A phenylalanine on a helix sits in the middle of this site, with loops to one side and a short strand nearby. It belongs to a DUF4286 family protein from Betaproteobacteria, possibly one domain of it, and the binder is a nanobody. All structures and effects here are computed, and none has been confirmed by experiment.

Target sequence: MKKFNFVVWSNPQPGTEEEYNAWYTNQHLADVLKVPGFVAAQRFKLAQAESALPGRYLAIYEMETDDPEAALAELFRRSGTAEMPLNAALDMNTISTALFAAITDKVAGGATTDLVSTKTSR

Starting nanobody: QVQLQESGGGLVQAGGSLRLSCAASGSTSDINLMGWYRQAPGKQRELVAVIFPSLGLYADSVKGRFTISRDNAKNTVYLQMDSLRPEDTAVYYCNATVGFEDRTEYWGQGTQVTVSS

Predicted starting complex, target first:
Amino acid sequence: MKKFNFVVWSNPQPGTEEEYNAWYTNQHLADVLKVPGFVAAQRFKLAQAESALPGRYLAIYEMETDDPEAALAELFRRSGTAEMPLNAALDMNTISTALFAAITDKVAGGATTDLVSTKTSR
Amino acid sequence: QVQLQESGGGLVQAGGSLRLSCAASGSTSDINLMGWYRQAPGKQRELVAVIFPSLGLYADSVKGRFTISRDNAKNTVYLQMDSLRPEDTAVYYCNATVGFEDRTEYWGQGTQVTVSS
Repeated sequence: MKKFNFVVWSNPQPGTEEEYNAWYTNQHLADVLKVPGFVAAQRFKLAQAESALPGRYLAIYEMETDDPEAALAELFRRSGTAEMPLNAALDMNTISTALFAAITDKVAGGATTDLVSTKTSR
Repeated sequence: QVQLQESGGGLVQAGGSLRLSCAASGSTSDINLMGWYRQAPGKQRELVAVIFPSLGLYADSVKGRFTISRDNAKNTVYLQMDSLRPEDTAVYYCNATVGFEDRTEYWGQGTQVTVSS
């Protein structure tokens, strides 16, 4: 199966950040992961004070599928229904999305390089 | 309520191009999907293209020839139709999906596209 990331930038409506985050984290991620082809999700908040990016919040969905358009079509079919209720705290007008195909496997860091340190002096 | 106003249909020769526009008005803040459907005489209405903000999905019969786009500030969706064929002849309908849990669909009145051979 092929691997993709479906990337969503979004914002809460003014004054609704707590409700928006509660809905997104506690309900929406699970609803999206029920769609065939979606295998993992992580949410992020902008860590900088200011940015030209389209949203202050980011969701990255990992997808494994041979037909990403069919998987996205099913996601869009469920969106705003009882299967995948949206929340009024979500600002629909500022959502931006993109689909990225993986062109590598994940490349792990964590091989420790042997460093000459002052503690060892050699 | 949402009202949809289509424009841009007409008569064109095979191989030609048309651009359809659909402007949404009314309670547009809750629109989550917009798209285009078409219906040829004696056939059922079929999906042509649908767009979630910034990402379009297409029927196989139009991939590579049609492009859907959306201007969120104007709540307007466009369908650029290139390399038109006689089998693209149909009434084209704009569609908008509104709501958070009880999704409601709105439809335009349709615009005729006729492709002559």

Numbering runs sequentially along each chain, without an antibody scheme. That phenylalanine is the target's Phe76, contacted at the start by the binder's Leu33, Phe52, Leu55 and Leu57. CDR2 also meets the target strand at Thr97, while CDR3 lies along the loop around Gly80 and Leu86. Every mutation is in the binder, and each step builds on the best design so far.

S54N, in CDR2, is predicted to strengthen binding. Asn54 hydrogen-bonds to the target's Thr97, including its backbone, just as serine did. Meanwhile the binder's Phe52 and Pro53 lose their contacts with Thr97, so the contacts don't explain the gain, though the amide may suit the geometry better. Asn54 is carried forward.

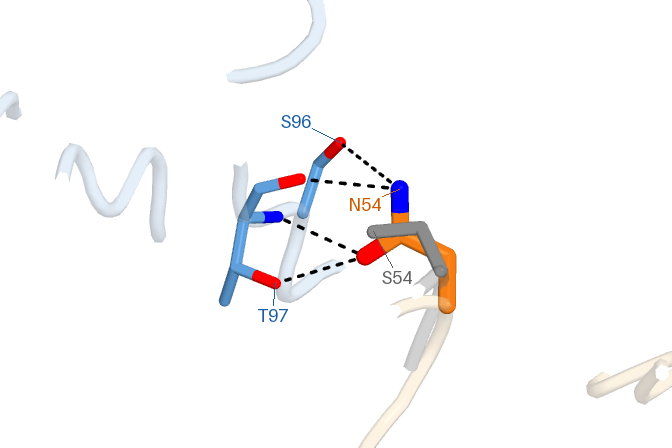
S54N beside the target's Ser96 and Thr97, with the old side chain gray, the new one orange and target residues blue. Here and below, any dashes link polar atoms that lie close in one sampled model; the text goes by what most predictions agree on, which may be fewer bonds.

For L57H with E101D, the predicted call is weaker binding. Leu57 in CDR2 lies against the target's Glu69, Leu72, Ala73 and Phe76, whereas the more polar histidine reaches only Ala73. In CDR3, the shorter Asp101 still touches the target's Pro85 but loses the backbone hydrogen bonds to Gly80 and Ala82. Either loss could be responsible, and neither mutation stays.

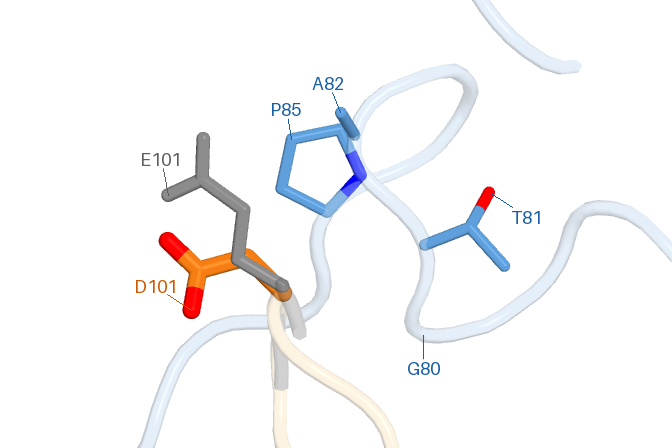
E101D with the target's Gly80, Thr81, Ala82 and Pro85.

Carrying F52W and R103L, the binder is expected to bind about like the best design so far. The larger ring at CDR2 position 52 keeps the target's Phe76 and adds Ile95 and Thr97. In CDR3, Leu103 gives up arginine's hydrogen bonds to the target backbone at Phe76, Arg77, Ser79 and Gly80, and simply rests on Gly80 and Thr81. Gains and losses may cancel, or both may be minor. The pair is not adopted.

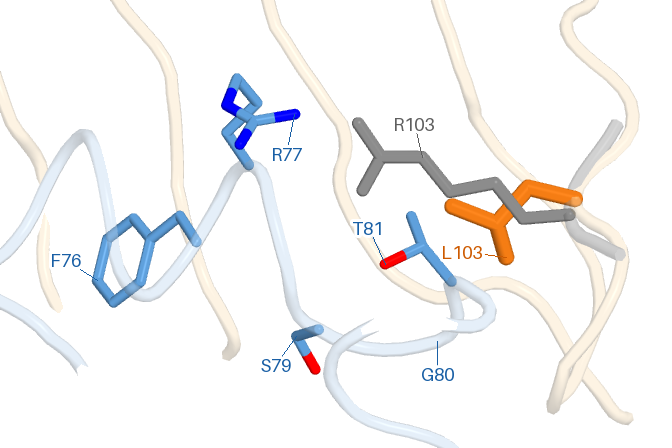
R103L with the target's Phe76, Arg77, Ser79, Gly80 and Thr81.

I31Y with F100Q sharply weakens predicted binding. In CDR1, Ile31 only grazes the target's Met92, while tyrosine contacts Leu86 and Met92 and hydrogen-bonds to the Ser79 backbone. But in CDR3, Gln100 loses phenylalanine's contacts with the target's Asn87 and Ala88 and its backbone bond to Leu86. The binder's Glu101 also leaves Pro85. I suspect the missing ring, although the pairing prevents a firm assignment.

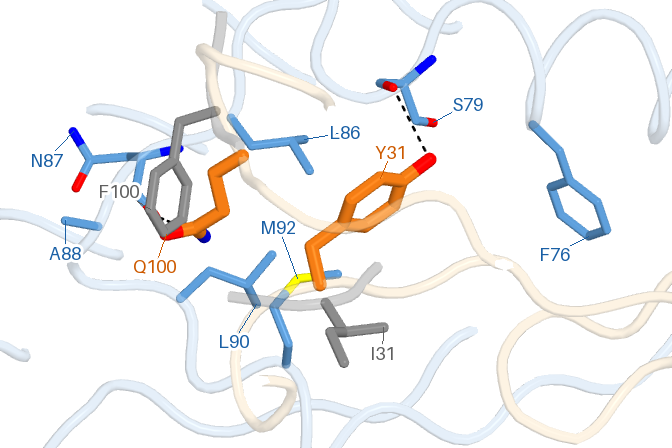
F100Q and I31Y with target residues including Ser79, Leu86, Asn87, Ala88 and Met92.

The call for P53L with N54G in CDR2 is much weaker predicted binding. Leu53 keeps proline's contact with the target's Ile95 and adds packing and backbone hydrogen bonds at Thr97. Gly54, however, has no side chain to make asparagine's hydrogen bonds and hardly reaches Thr97. Removing proline while adding glycine could also leave the loop too flexible. Both are dropped.

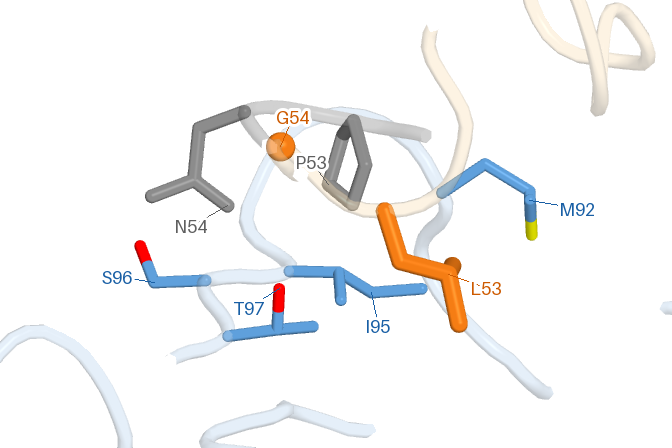
P53L and N54G with the target's Met92, Ile95, Ser96 and Thr97.

With I31L and L57Y, the binder is predicted to bind worse. Leu31 is as marginal against the target's Met92 as isoleucine was. Tyr57 retains the target's Glu69 and Ala73 but loses Leu72 and Phe76. That makes position 57 the likelier cause, with a flat ring apparently fitting this helix face less well than a branched aliphatic side chain.

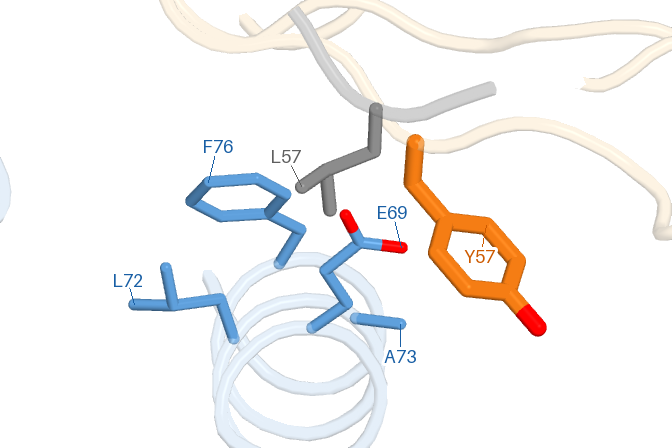
L57Y with the target's Glu69, Leu72, Ala73 and Phe76.

S29V with E101V greatly weakens modelled binding. Before the change, Ser29 in CDR1 only brushes the target's Met92, while Glu101 touches Pro85 and makes backbone bonds with Gly80 and Ala82. The variant has no reliable placement on the target, so there are no new contacts to read. A beta-branched valine might distort CDR3, but that is a guess.

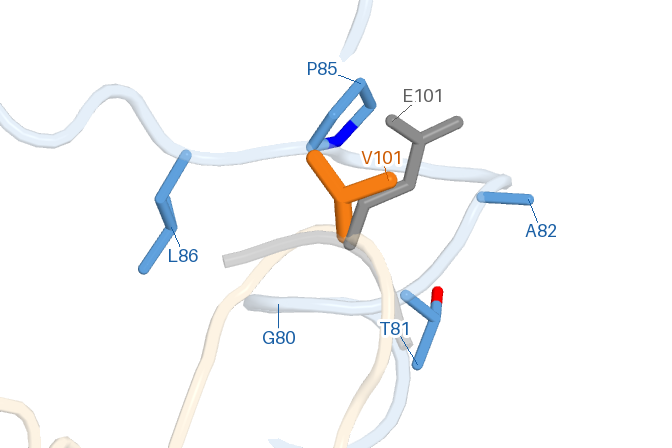
E101V laid onto the earlier design's pose, near the target's Gly80, Ala82 and Pro85.

For N54R alone, the predicted call is far weaker binding. Arginine abandons the hydrogen bonds to the target's Thr97 and instead packs against and hydrogen-bonds to Ser96. Since this is a single mutation, the blame is clear. The position seems to need a short polar side chain that can meet Thr97, and arginine probably overshoots. Asn54 stays.

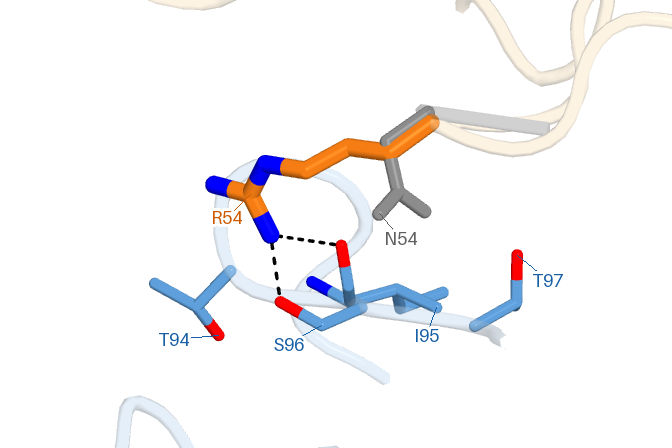
N54R with the target's Thr94, Ile95, Ser96 and Thr97.

Carrying F52I and R103G, the binder is expected to bind much worse. The pair removes the ring that lies against the target's Phe76 and the side chain that hydrogen-bonds to the backbone from Phe76 to Ser79. No dependable complex emerges. Losing arginine was tolerated alongside Trp52, so the missing aromatic ring or the flexibility of glycine is the more plausible problem.

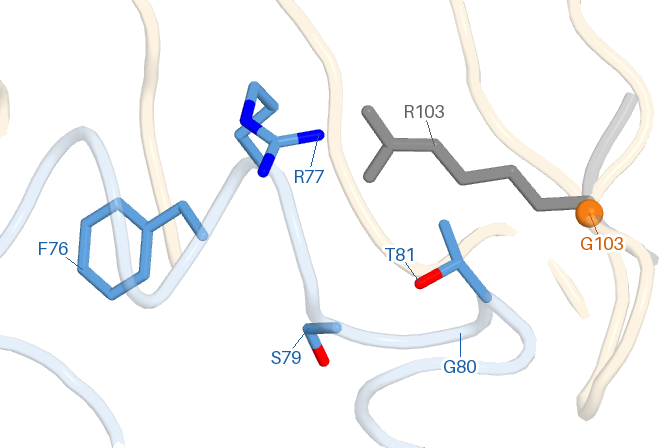
R103G with the target's Phe76, Arg77, Ser79, Gly80 and Thr81.

L57I leaves predicted binding essentially unchanged. Isoleucine loses the target's Ala73 but holds Glu69, Leu72 and Phe76, and the binder's Phe52 gains contact with Thr97. Unlike histidine and tyrosine, it preserves the hydrophobic packing on Leu72 and Phe76, which may be what matters here. With no advantage to the swap, Leu57 remains.

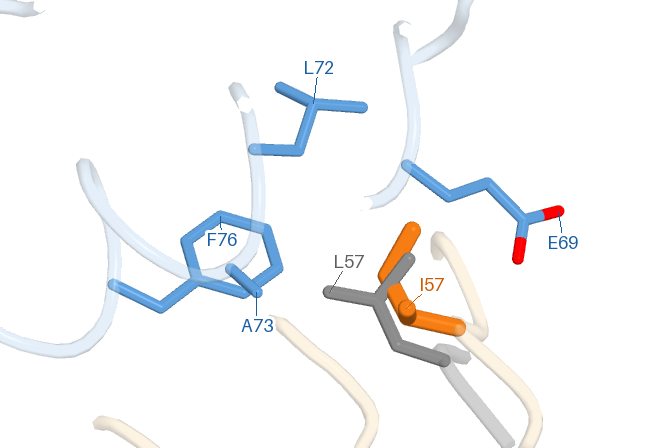
L57I with the target's Glu69, Leu72, Ala73 and Phe76.

L57W with R103Y gets a call of much weaker predicted binding. Bulky rings replace both the leucine on the target's helix and the arginine along the loop after it, and the binder no longer settles into a credible pose. Crowding at the helix would fit the earlier results with rings at position 57, but Tyr103 could contribute too.

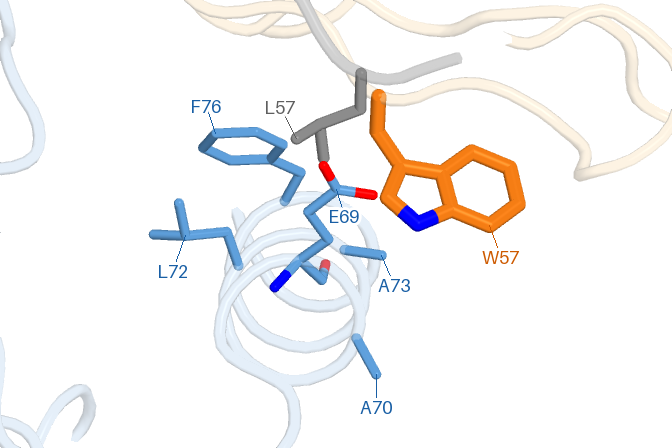
L57W with the target's Glu69, Ala70, Leu72, Ala73 and Phe76.

With P53A and F100Y, the binder is predicted to bind better. Ala53 keeps proline's contact with the target's Ile95. Tyr100 preserves the backbone bond to Leu86 and the packing along Leu86, Asn87 and Ala88, and extends to the target's Met92. Elsewhere, the binder's Asn32 gains a hydrogen bond to the Ser79 backbone, Phe52 reaches Thr97 and Leu55 meets Phe76. The whole interface seems to seat more closely, though the credit can't be divided. Both mutations are carried forward.

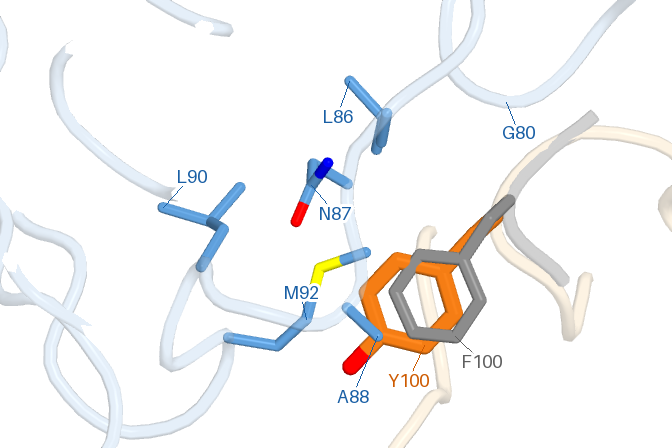
F100Y with target residues including Leu86, Asn87, Ala88, Leu90 and Met92.

N32Y with L57R weakens predicted binding. In CDR1, Asn32 hydrogen-bonds to the target's Ser79. Tyrosine keeps a bond to that residue and adds packing on Phe76, Ser79, Leu86 and Met92, which looks useful. Arg57, though, loses the target's Glu69 and Leu72, forming no salt bridge despite the nearby acid. The cost at 57 may outweigh any benefit at 32, and the pair is discarded.

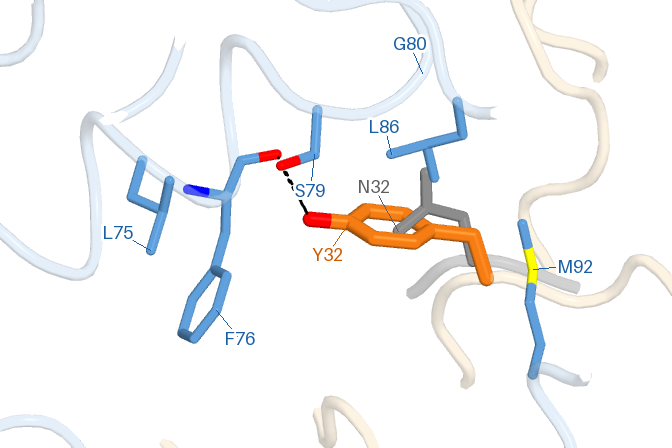
N32Y with target residues including Phe76, Ser79, Leu86 and Met92.

The call for N32L with D102E is improved predicted binding. Leu32 trades asparagine's hydrogen bonds for packing against the target's Ser79, Leu86 and Met92. In CDR3, position 102 only skims the target's Gly80 with either acid. The likely explanation is that the patch around Leu86 and Met92 prefers a nonpolar partner, although Glu102 is not tested separately. Both join the best design so far.

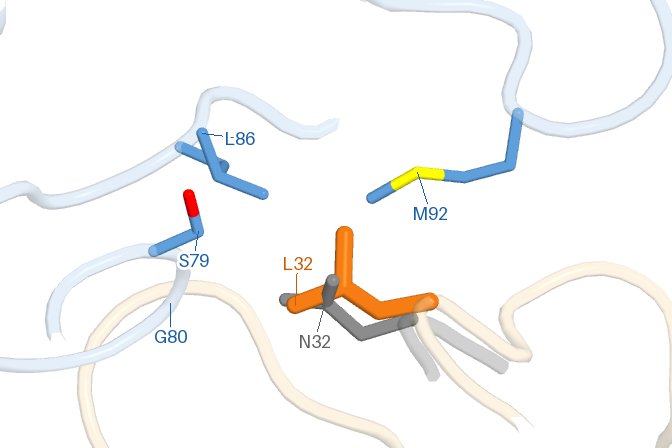
N32L with the target's Ser79, Gly80, Leu86 and Met92.

Carrying L32F and R103M, the binder is expected to bind better than the best design so far. Phe32 keeps leucine's contacts and also reaches the target's Phe76, bridging the helix and the loop. Met103 gives up arginine's hydrogen bonds and rests on the target's Gly80. The binder's Tyr100 gains packing and a hydrogen bond at Leu90, while Glu101 loses its backbone bond to Ala82. Added hydrophobic contact plausibly outweighs the polar losses, and both mutations are kept.

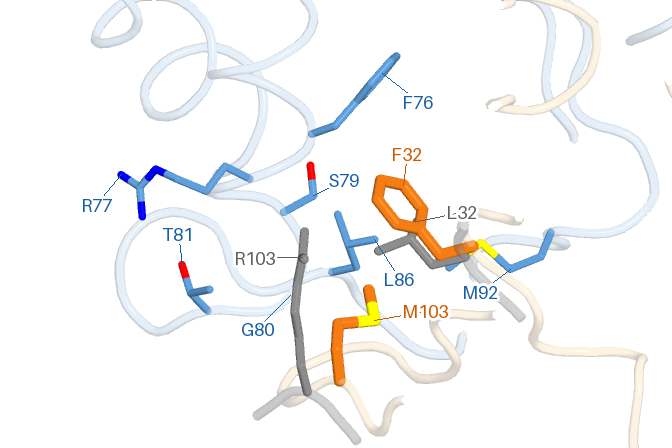
R103M and L32F with target residues including Phe76, Ser79, Gly80, Leu86 and Met92.

F52K with Y58K, both in CDR2, severely weakens predicted binding. Phe52 by now lies against the target's Phe76, Ile95 and Thr97, whereas Tyr58 is only at the fringe near Glu69. The variant yields no trustworthy pose. Putting a charge into the largely nonpolar space that Phe52 fills is the more obvious suspect.

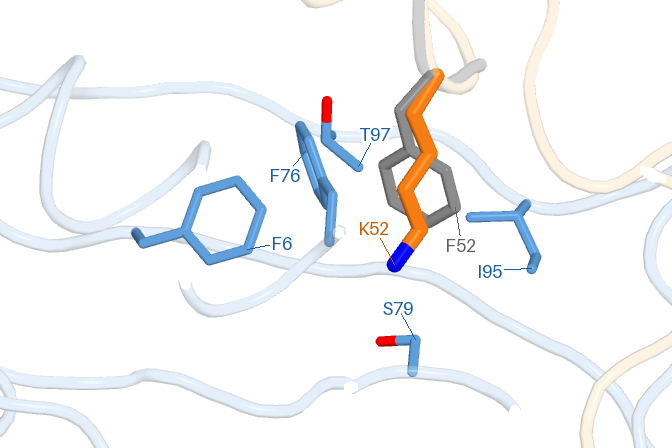
F52K laid onto the earlier design's pose, near the target's Phe6, Phe76, Ile95 and Thr97.

For F52M with Y100N, the predicted call is far weaker binding. Met52 holds the target's Phe76 but loses Ile95 and Thr97. Asn100 scarcely reaches Gly80 and Leu86, giving up tyrosine's hydrogen bonds and its packing from Leu86 to Met92. The binder's Phe32 also slips off Phe76, and Glu101 off Pro85. Both rings probably support the surrounding interface, and neither replacement is kept.

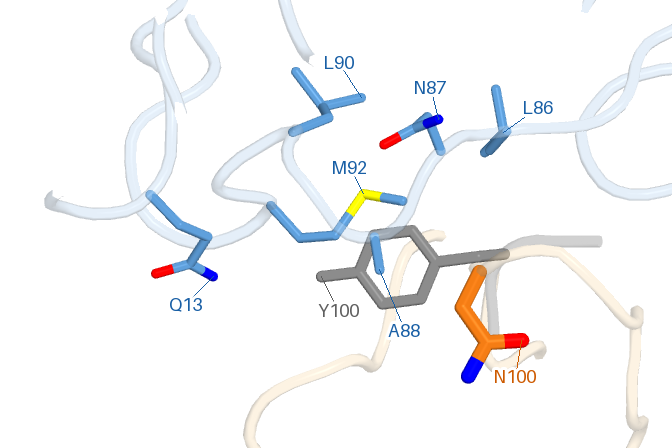
Y100N with target residues including Leu86, Asn87, Ala88, Leu90 and Met92.

The best design overall comes from the L32F and R103M step. Relative to the start it carries N32F, P53A, S54N, F100Y, D102E and R103M. It is predicted to bind far better than the starting nanobody, with a confidently modelled interface.

Final sequence: QVQLQESGGGLVQAGGSLRLSCAASGSTSDIFLMGWYRQAPGKQRELVAVIFANLGLYADSVKGRFTISRDNAKNTVYLQMDSLRPEDTAVYYCNATVGYEEMTEYWGQGTQVTVSS

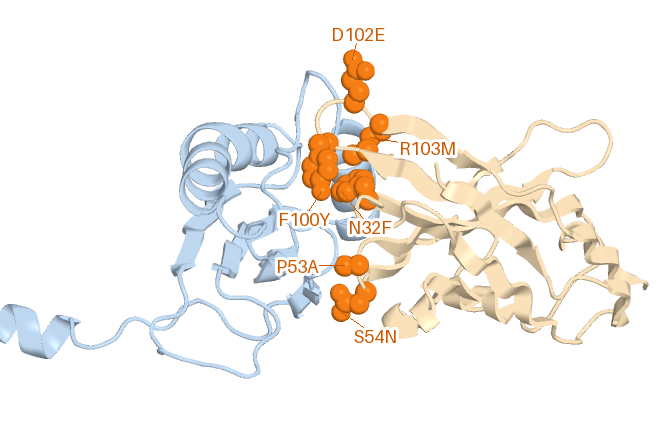
The whole final complex, with the target pale blue, the binder pale orange and side chains that differ from the start as orange spheres.

For this target, the predictions favor a hydrophobic cluster around its Phe76, supplied by the binder's Phe32, Leu33, Phe52, Leu55 and Leu57. Position 32 does well with leucine or phenylalanine facing the target's Leu86 and Met92. Position 52 appears to want an aromatic ring, and 57 a leucine or isoleucine against the helix, where the binder's framework Lys63 also forms a salt bridge with Glu69. They also favor a short hydrogen-bonding side chain at 54, preferably asparagine, for the target's Thr97, and phenylalanine or tyrosine at 100 along the Leu86 loop. Glu101 is worth keeping, while 103 can trade arginine for leucine or methionine.

The predictions argue against arginine or glycine at 54, rings or charge at 57, nonaromatic residues at 52 and polar amides at 100. Of those warnings, only arginine at 54 comes from an isolated mutation, so the others are inferences from paired changes.